Side-chain replacements in a minibinder against the ferric uptake regulation protein

The ferric uptake regulation protein is a bacterial transcription factor that controls iron acquisition. The site addressed here was an arginine-rich surface of helices and adjoining loops, and the binder was a 63-residue miniprotein with two helices. Every structure and binding effect described below was predicted by computation, not measured.

Target sequence: MPAKPKRRSRIEELCEEKGLRMTGQRRVIARVLSNATDHPDVEEVYRRSNDIDERISLATVYRTVRLFEEQGIVERHDFGDGRARYEEAEGSHHDHLIDMDTGRVIEFRDDEIERIQERVARELGYRLVGHRMELYGVPLEREPDQDESSDQEDEEVDA

Starting binder: SEIEEHISDLQENIEELQEAIKKSLEKNPGENFKKEKDREEFIMNNILLAMLSAEAYKVKKLQ

Structure prediction before any mutation:
Amino acid sequence: MPAKPKRRSRIEELCEEKGLRMTGQRRVIARVLSNATDHPDVEEVYRRSNDIDERISLATVYRTVRLFEEQGIVERHDFGDGRARYEEAEGSHHDHLIDMDTGRVIEFRDDEIERIQERVARELGYRLVGHRMELYGVPLEREPDQDESSDQEDEEVDA
Amino acid sequence: SEIEEHISDLQENIEELQEAIKKSLEKNPGENFKKEKDREEFIMNNILLAMLSAEAYKVKKLQ
Repeated sequence: MPAKPKRRSRIEELCEEKGLRMTGQRRVIARVLSNATDHPDVEEVYRRSNDIDERISLATVYRTVRLFEEQGIVERHDFGDGRARYEEAEGSHHDHLIDMDTGRVIEFRDDEIERIQERVARELGYRLVGHRMELYGVPLEREPDQDESSDQEDEEVDA
Repeated sequence: SEIEEHISDLQENIEELQEAIKKSLEKNPGENFKKEKDREEFIMNNILLAMLSAEAYKVKKLQ
């Protein structure tokens, strides 16, 4: 008799802690969000959820994601492309780098950047209580020309 | 059954949306919203309520 392994997602645990009624469809959506590493929008959450339980409609996904956001279980982000993206609310902060070619969102955290932000706030007379930073870039991994010297101009790029 | 579970899931969302809409109207009598965010939320809740209610009706006809 196979026991179906039941792995409760962190989002499901938070939902139960907050006293939300966890329907079967809400559990599916919670797992999709908990497993995502790419900051899906509502339509992508819907596609992944519907692949698991075809009864799940887009309206149900919209409602559920909004409920999770209202309860602080997920965070809503607008990365400038007009689409709201979602991720688990985390205890530790991550900043985001957006790949301008693909729209992929890369999570990162850099302690030196955090120290600089705190110092600047302190110099202005404030204790920093939070920030939001999005970087936008393109991959460096186009084949470089292998020209490692650039001696055509006497310009130094100040950091 | 799966149909009864599905109806129950839809009803939960429907009831919660109805309560949210009721609270919005109590806060903004006559639908006179001072904040654009509150108006957008009210509109979205009504849209979702209509969609989920229609879905629940279709599912109930399968019984």

The binder's first helix ran past target Arg55, Gln25, Thr23, Arg21, Arg26 and Arg63, while its second met Ser57, Ala59, Tyr62, Arg63 and Arg66. Each step altered the baseline, meaning the best binder so far, and was judged against it.

The first step was Met51→Leu in the second helix, where methionine rested against target Ala59. When it was introduced, the predicted complex was far weaker. The variant had no reliable placement on the target, so contacts could not explain the loss.

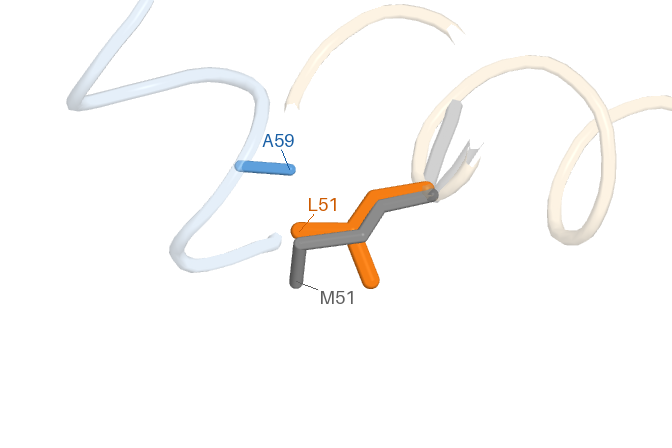
Met51→Leu beside target Ala59, with the old side chain gray, the new one orange and the target's residues blue. These views use one predicted model apiece and draw its polar contacts as dashes; a bond that most other predictions lack is treated as absent in the text.

Glu2→Lys and Asp9→Glu came together in the first helix. Glu2 had a backbone hydrogen bond to target Arg55, while Asp9 lay against Thr23 and Gln25 and hydrogen-bonded to the latter's backbone. With both in place, computed binding was much weaker than for the baseline. No dependable arrangement emerged, and either the reversed charge or the longer acid could have been responsible.

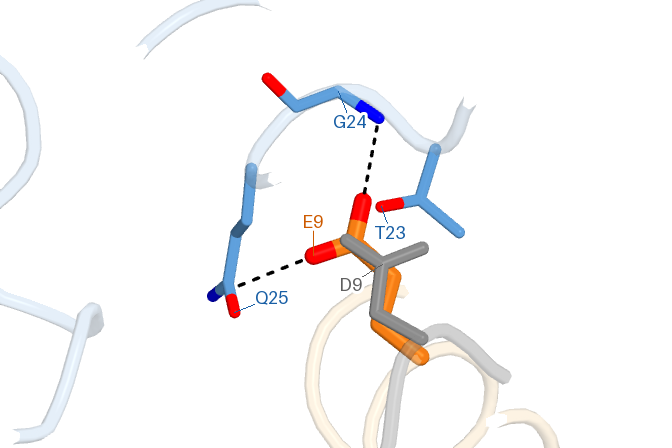
Asp9→Glu with target Thr23, Gly24 and Gln25.

The next step paired Glu16→Ile with Leu52→Glu, one in each helix. Glu16 formed salt bridges with target Arg26 and Arg63, and Leu52 touched Ala59. Set against the baseline, this variant was a far weaker predicted binder. Its position was uncertain, but removing salt bridges and putting a charge against a methyl group were both plausible costs.

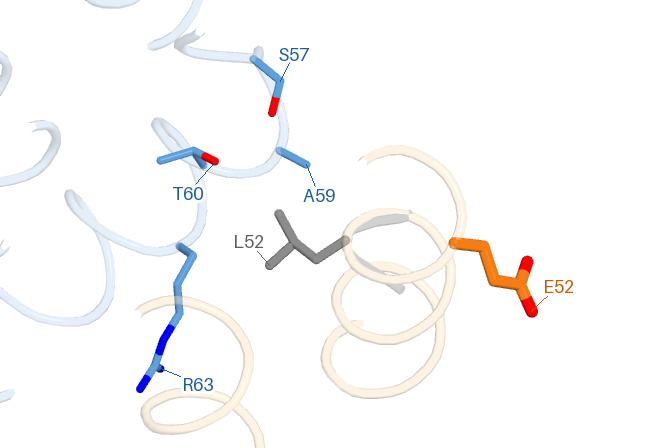
Leu52→Glu overlaid near target Ser57, Ala59, Thr60 and Arg63.

Leu10→Met altered a first-helix residue that only grazed target Thr60. When it was made, the modelled complex was much weaker, with no settled geometry. So slight a contact explained little, though leucine may have supported the binder's own fold.

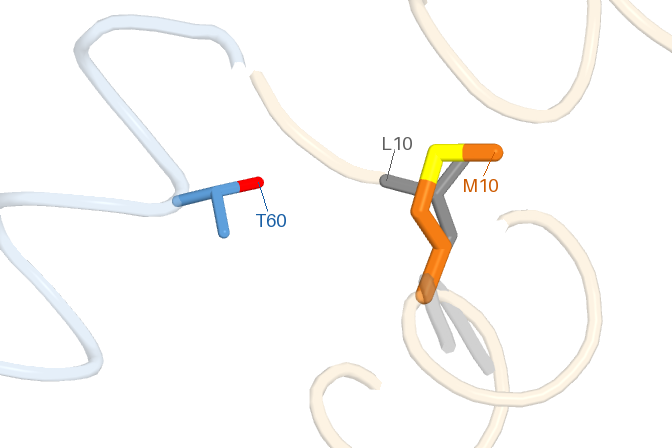
Leu10→Met overlaid near target Thr60.

His6→Phe replaced a first-helix histidine that hydrogen-bonded to target Gln25 and leaned on Arg55. With phenylalanine there, predicted binding fell far below the baseline. The binder could not be placed reliably, perhaps because the new ring lacked histidine's hydrogen-bonding nitrogens.

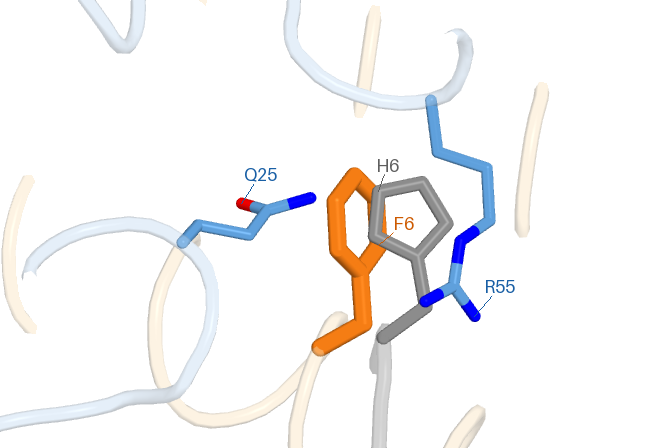
His6→Phe with target Gln25 and Arg55.

Further along that helix, Leu17→Tyr changed a side chain lying against target Arg63. The variant was expected to bind far more weakly than the baseline. Its contacts were unresolved, but the bulky ring may have crowded the arginine.

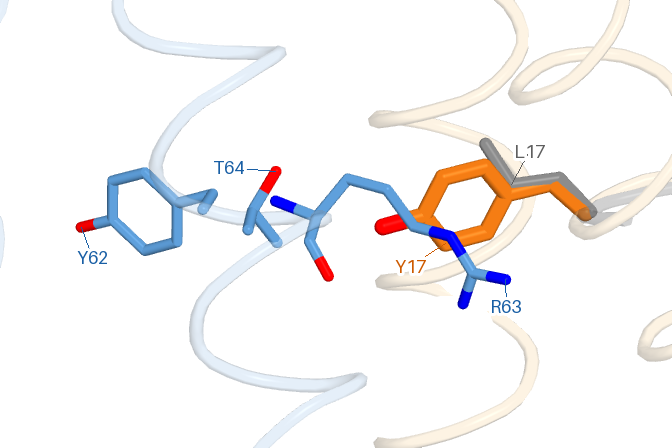
Leu17→Tyr overlaid near target Tyr62, Arg63 and Thr64.

Met51→Leu was then combined with Tyr57→Ala in the second helix. Met51 touched target Ala59, whereas binder Tyr57 had no consistent target contact. When both were introduced, the predicted complex was tighter, and this became the baseline. Leu51 still met Ala59, and Ala57 gained no lasting partner. Because Met51→Leu alone had fared badly, the difference lay with Tyr57→Ala, at least alongside Leu51. The contacts did not show why, though removing the ring may have let the helices settle differently.

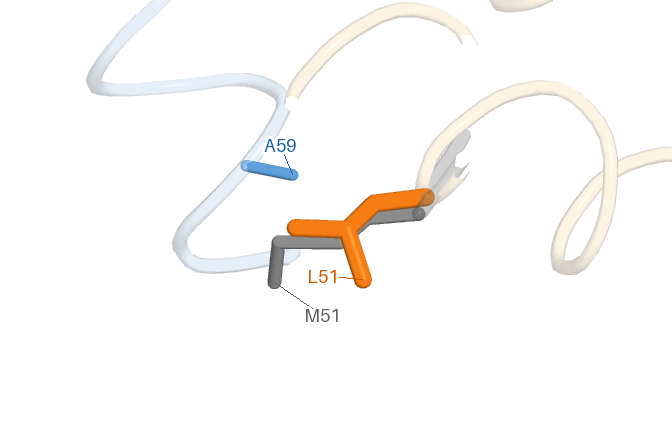
Met51→Leu with target Ala59.

Glu2→Asp shortened the residue that had a backbone hydrogen bond to target Arg55. With it in place, computed binding was much weaker than for the baseline. No trustworthy geometry resulted. Since the charge was unchanged, reach or helix stability may have mattered.

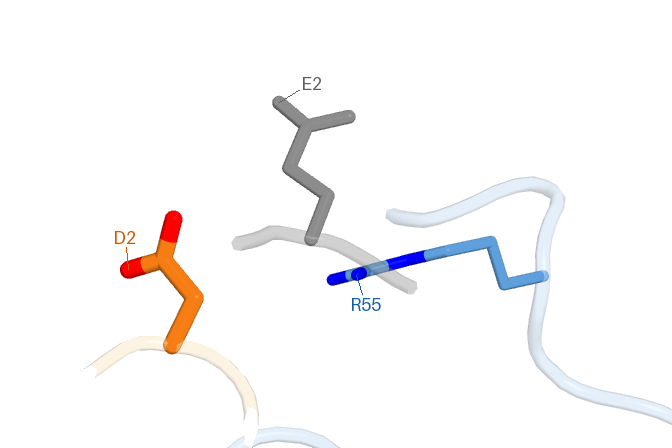
Glu2→Asp overlaid near target Arg55.

Asp9→Gln put a longer, neutral side chain where aspartate nestled against target Thr23 and Gln25. This variant was a far weaker predicted binder than the baseline. Gln9 kept both neighbours, but the binder shifted and its Glu12 lost contact with Thr23, suggesting that the extra length was hard to accommodate.

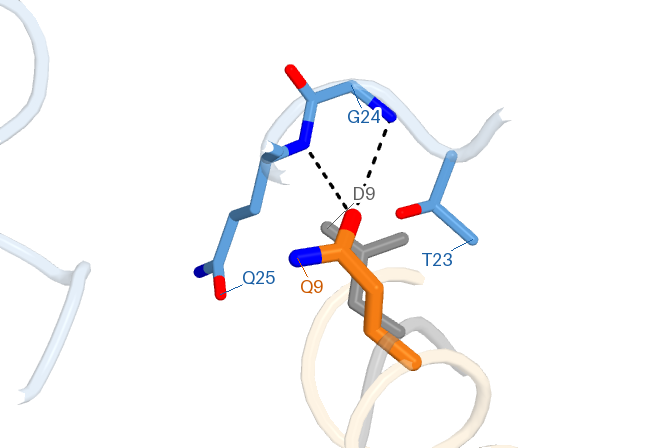
Asp9→Gln with target Thr23, Gly24 and Gln25.

Glu2→Asp and Asp9→Gly jointly altered the residues meeting target Arg55, Thr23 and Gln25. When they were made, the modelled complex was far weaker, and its arrangement was unclear. Glycine tends to destabilise helices, but Glu2→Asp had been damaging alone, so glycine's share remained unknown.

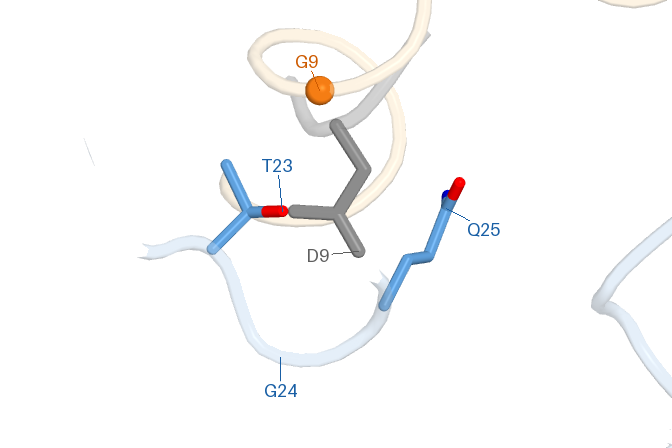
Asp9→Gly with target Thr23, Gly24 and Gln25.

Leu17→Val shortened the side chain resting on target Arg63. With valine in place, predicted binding was far below the baseline, and no clear placement emerged. Valine reaches less far and suits helices less well. Together with the tyrosine result, this suggested a need for leucine's particular shape.

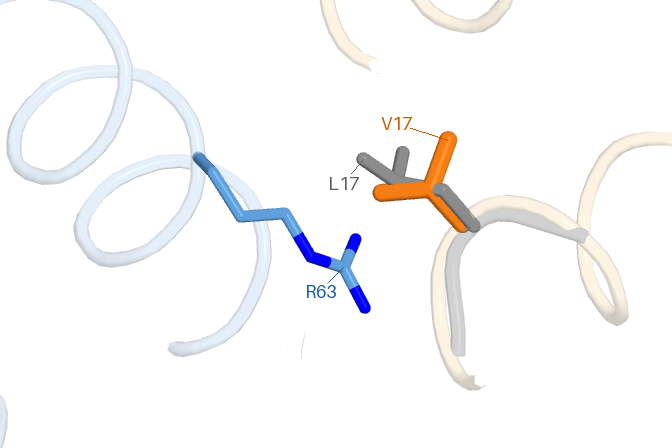
Leu17→Val overlaid near target Arg63.

Glu41→Asp trimmed a second-helix acid that sat near the like charge of target Glu70. The variant was a stronger predicted binder than the baseline and was carried forward. Asp41 formed a salt bridge with target Arg66, so the shorter side chain probably exchanged a repulsion for an attraction.

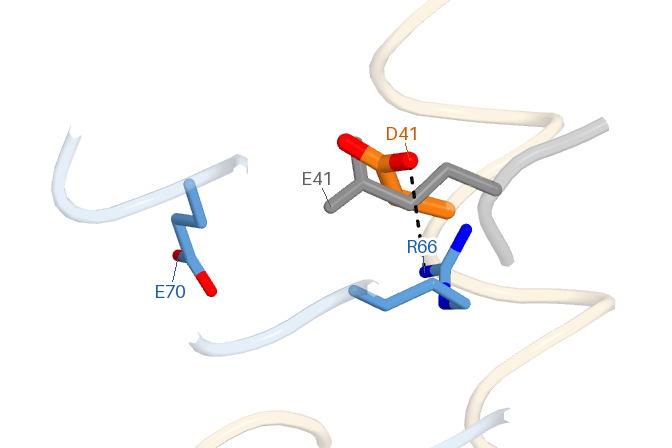
Glu41→Asp with target Arg66 and Glu70.

Asp9→Glu was next paired with Leu48→Phe. Asp9 touched target Thr23 and Gln25, while Leu48, in the second helix, lay against Ala59 and Arg63. When both were introduced, the computed complex was much weaker. It had no dependable structure, and either enlargement could have crowded the interface.

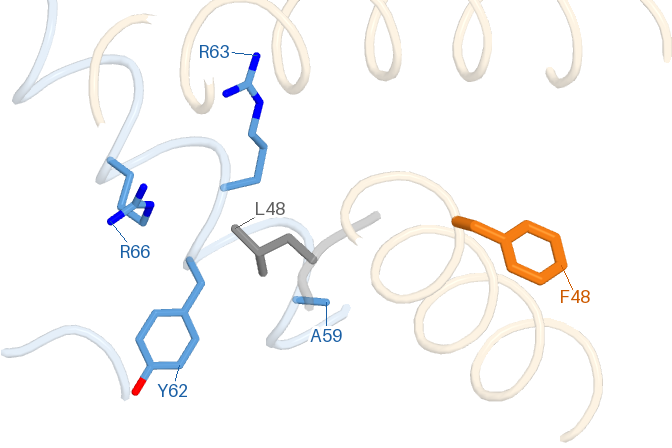
Leu48→Phe overlaid near target Ala59, Tyr62, Arg63 and Arg66.

Asn13→Asp came with Leu62→Lys. Asn13, in the first helix, hydrogen-bonded to target Arg26 and touched Arg63, while Leu62, near the binder's end, had no regular target partner. With both in place, predicted binding was far weaker than for the baseline, and the contacts could not be defined. An acid near arginines might seem attractive, but it may have repelled the binder's neighbouring acids, or the lysine may have disturbed the fold.

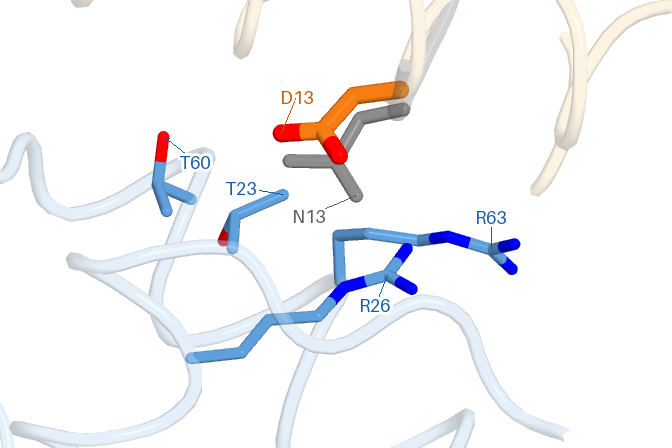
Asn13→Asp overlaid near target Thr23, Arg26, Thr60 and Arg63.

Asp9→Ser, at the contact with target Thr23 and Gln25, was combined with Ala56→Leu, at a second-helix position lacking a persistent target contact. The variant was predicted to be about equivalent to the baseline and was not kept. Ser9 touched and hydrogen-bonded to Thr23, while Leu56 found no stable partner. The new bond may have offset the lost Gln25 contact.

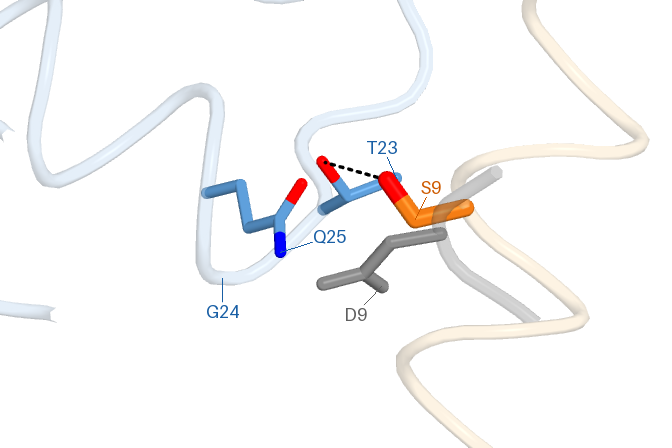
Asp9→Ser with target Thr23, Gly24 and Gln25.

Glu12→Val replaced a first-helix glutamate that lay against target Arg21 and Thr23 and formed a salt bridge with Arg21. When it was introduced, the predicted complex was far tighter, and it became the baseline. Val12 kept both packing contacts, and binder Glu15 took over the salt bridge. A compact nonpolar group probably suited the threonine methyl and the arginine's hydrocarbon stem, while the charge pairing survived nearby.

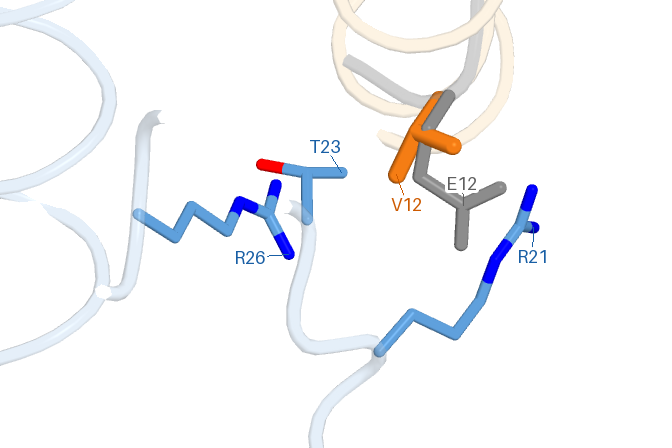
Glu12→Val with target Arg21, Thr23 and Arg26.

Leu48→Phe was then tried alone, on a baseline where the leucine rested on target Arg63. With it in place, computed binding was much weaker. Phe48 met Ala59 and Tyr62 instead, and binder Met44 lost contact with target Arg66. The ring apparently found new neighbours at the expense of more useful packing.

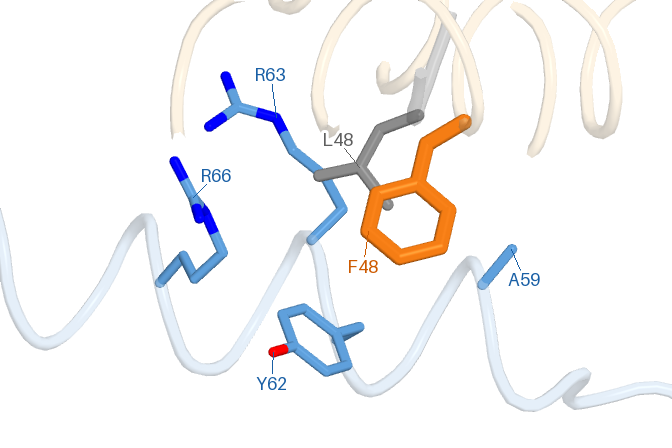
Leu48→Phe with target Ala59, Tyr62, Arg63 and Arg66.

Glu2→Gln and Glu16→Thr neutralised first-helix acids, the former with a backbone hydrogen bond to target Arg55 and the latter bridging Arg26 and Arg63. Set against the baseline, the variant was a far weaker predicted binder. It had no reliable placement. Loss of the salt bridges was a plausible cause, although Glu16 was never replaced alone.

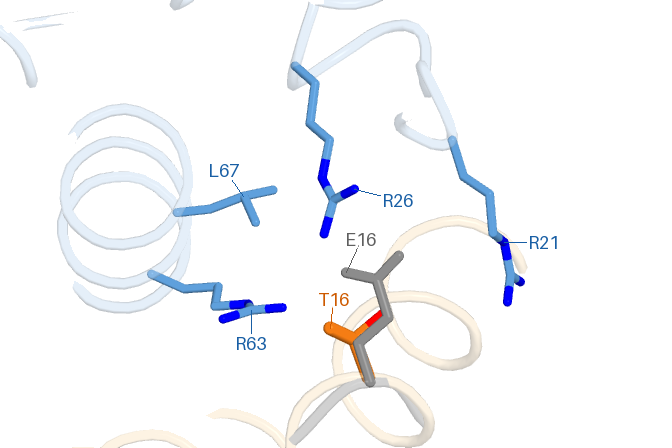
Glu16→Thr overlaid near target Arg21, Arg26, Arg63 and Leu67.

The best design overall carried Glu12→Val, Glu41→Asp, Met51→Leu and Tyr57→Ala. Its interface was modelled with confidence, and its predicted binding was far stronger than that of the starting binder.

Final binder: SEIEEHISDLQVNIEELQEAIKKSLEKNPGENFKKEKDREDFIMNNILLALLSAEAAKVKKLQ

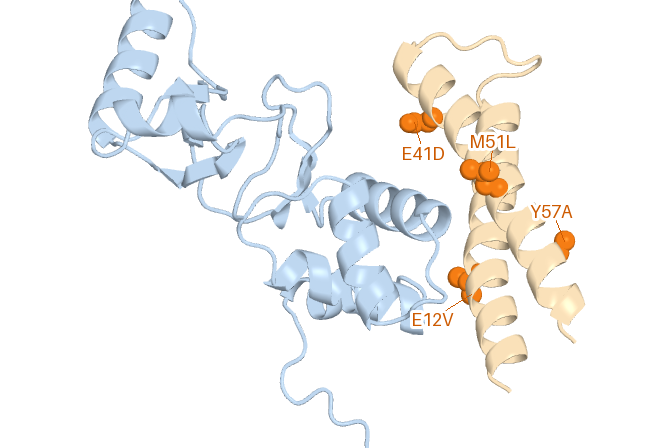
The whole final complex, with the target pale blue, the binder pale orange and side chains that differ from the start as orange spheres.

The predictions favored a binder that met the target's arginines with both acids and closely fitted nonpolar groups. Binder Glu15 paired with target Arg21, Glu16 with Arg26 and Arg63, and the short Asp41 with Arg66. Binder Val12 lay against target Arg21 and Thr23, leucines at 17, 48, 51 and 52 covered Arg63 and Ala59, and Met44 met Arg66. Hydrogen bonds linked binder Glu2 and His6 to target Arg55, Asn13 to Arg26, Asn45 to Arg66, and Glu55 to Ser57, though several of these positions were never varied.

The predictions also favored a short polar residue at binder position 9 and, alongside Leu51, alanine over tyrosine at 57. They disfavored phenylalanine at 6 or 48, tyrosine or valine at 17, glutamine at 9, and even the conservative choices of aspartate at 2 and methionine at 10.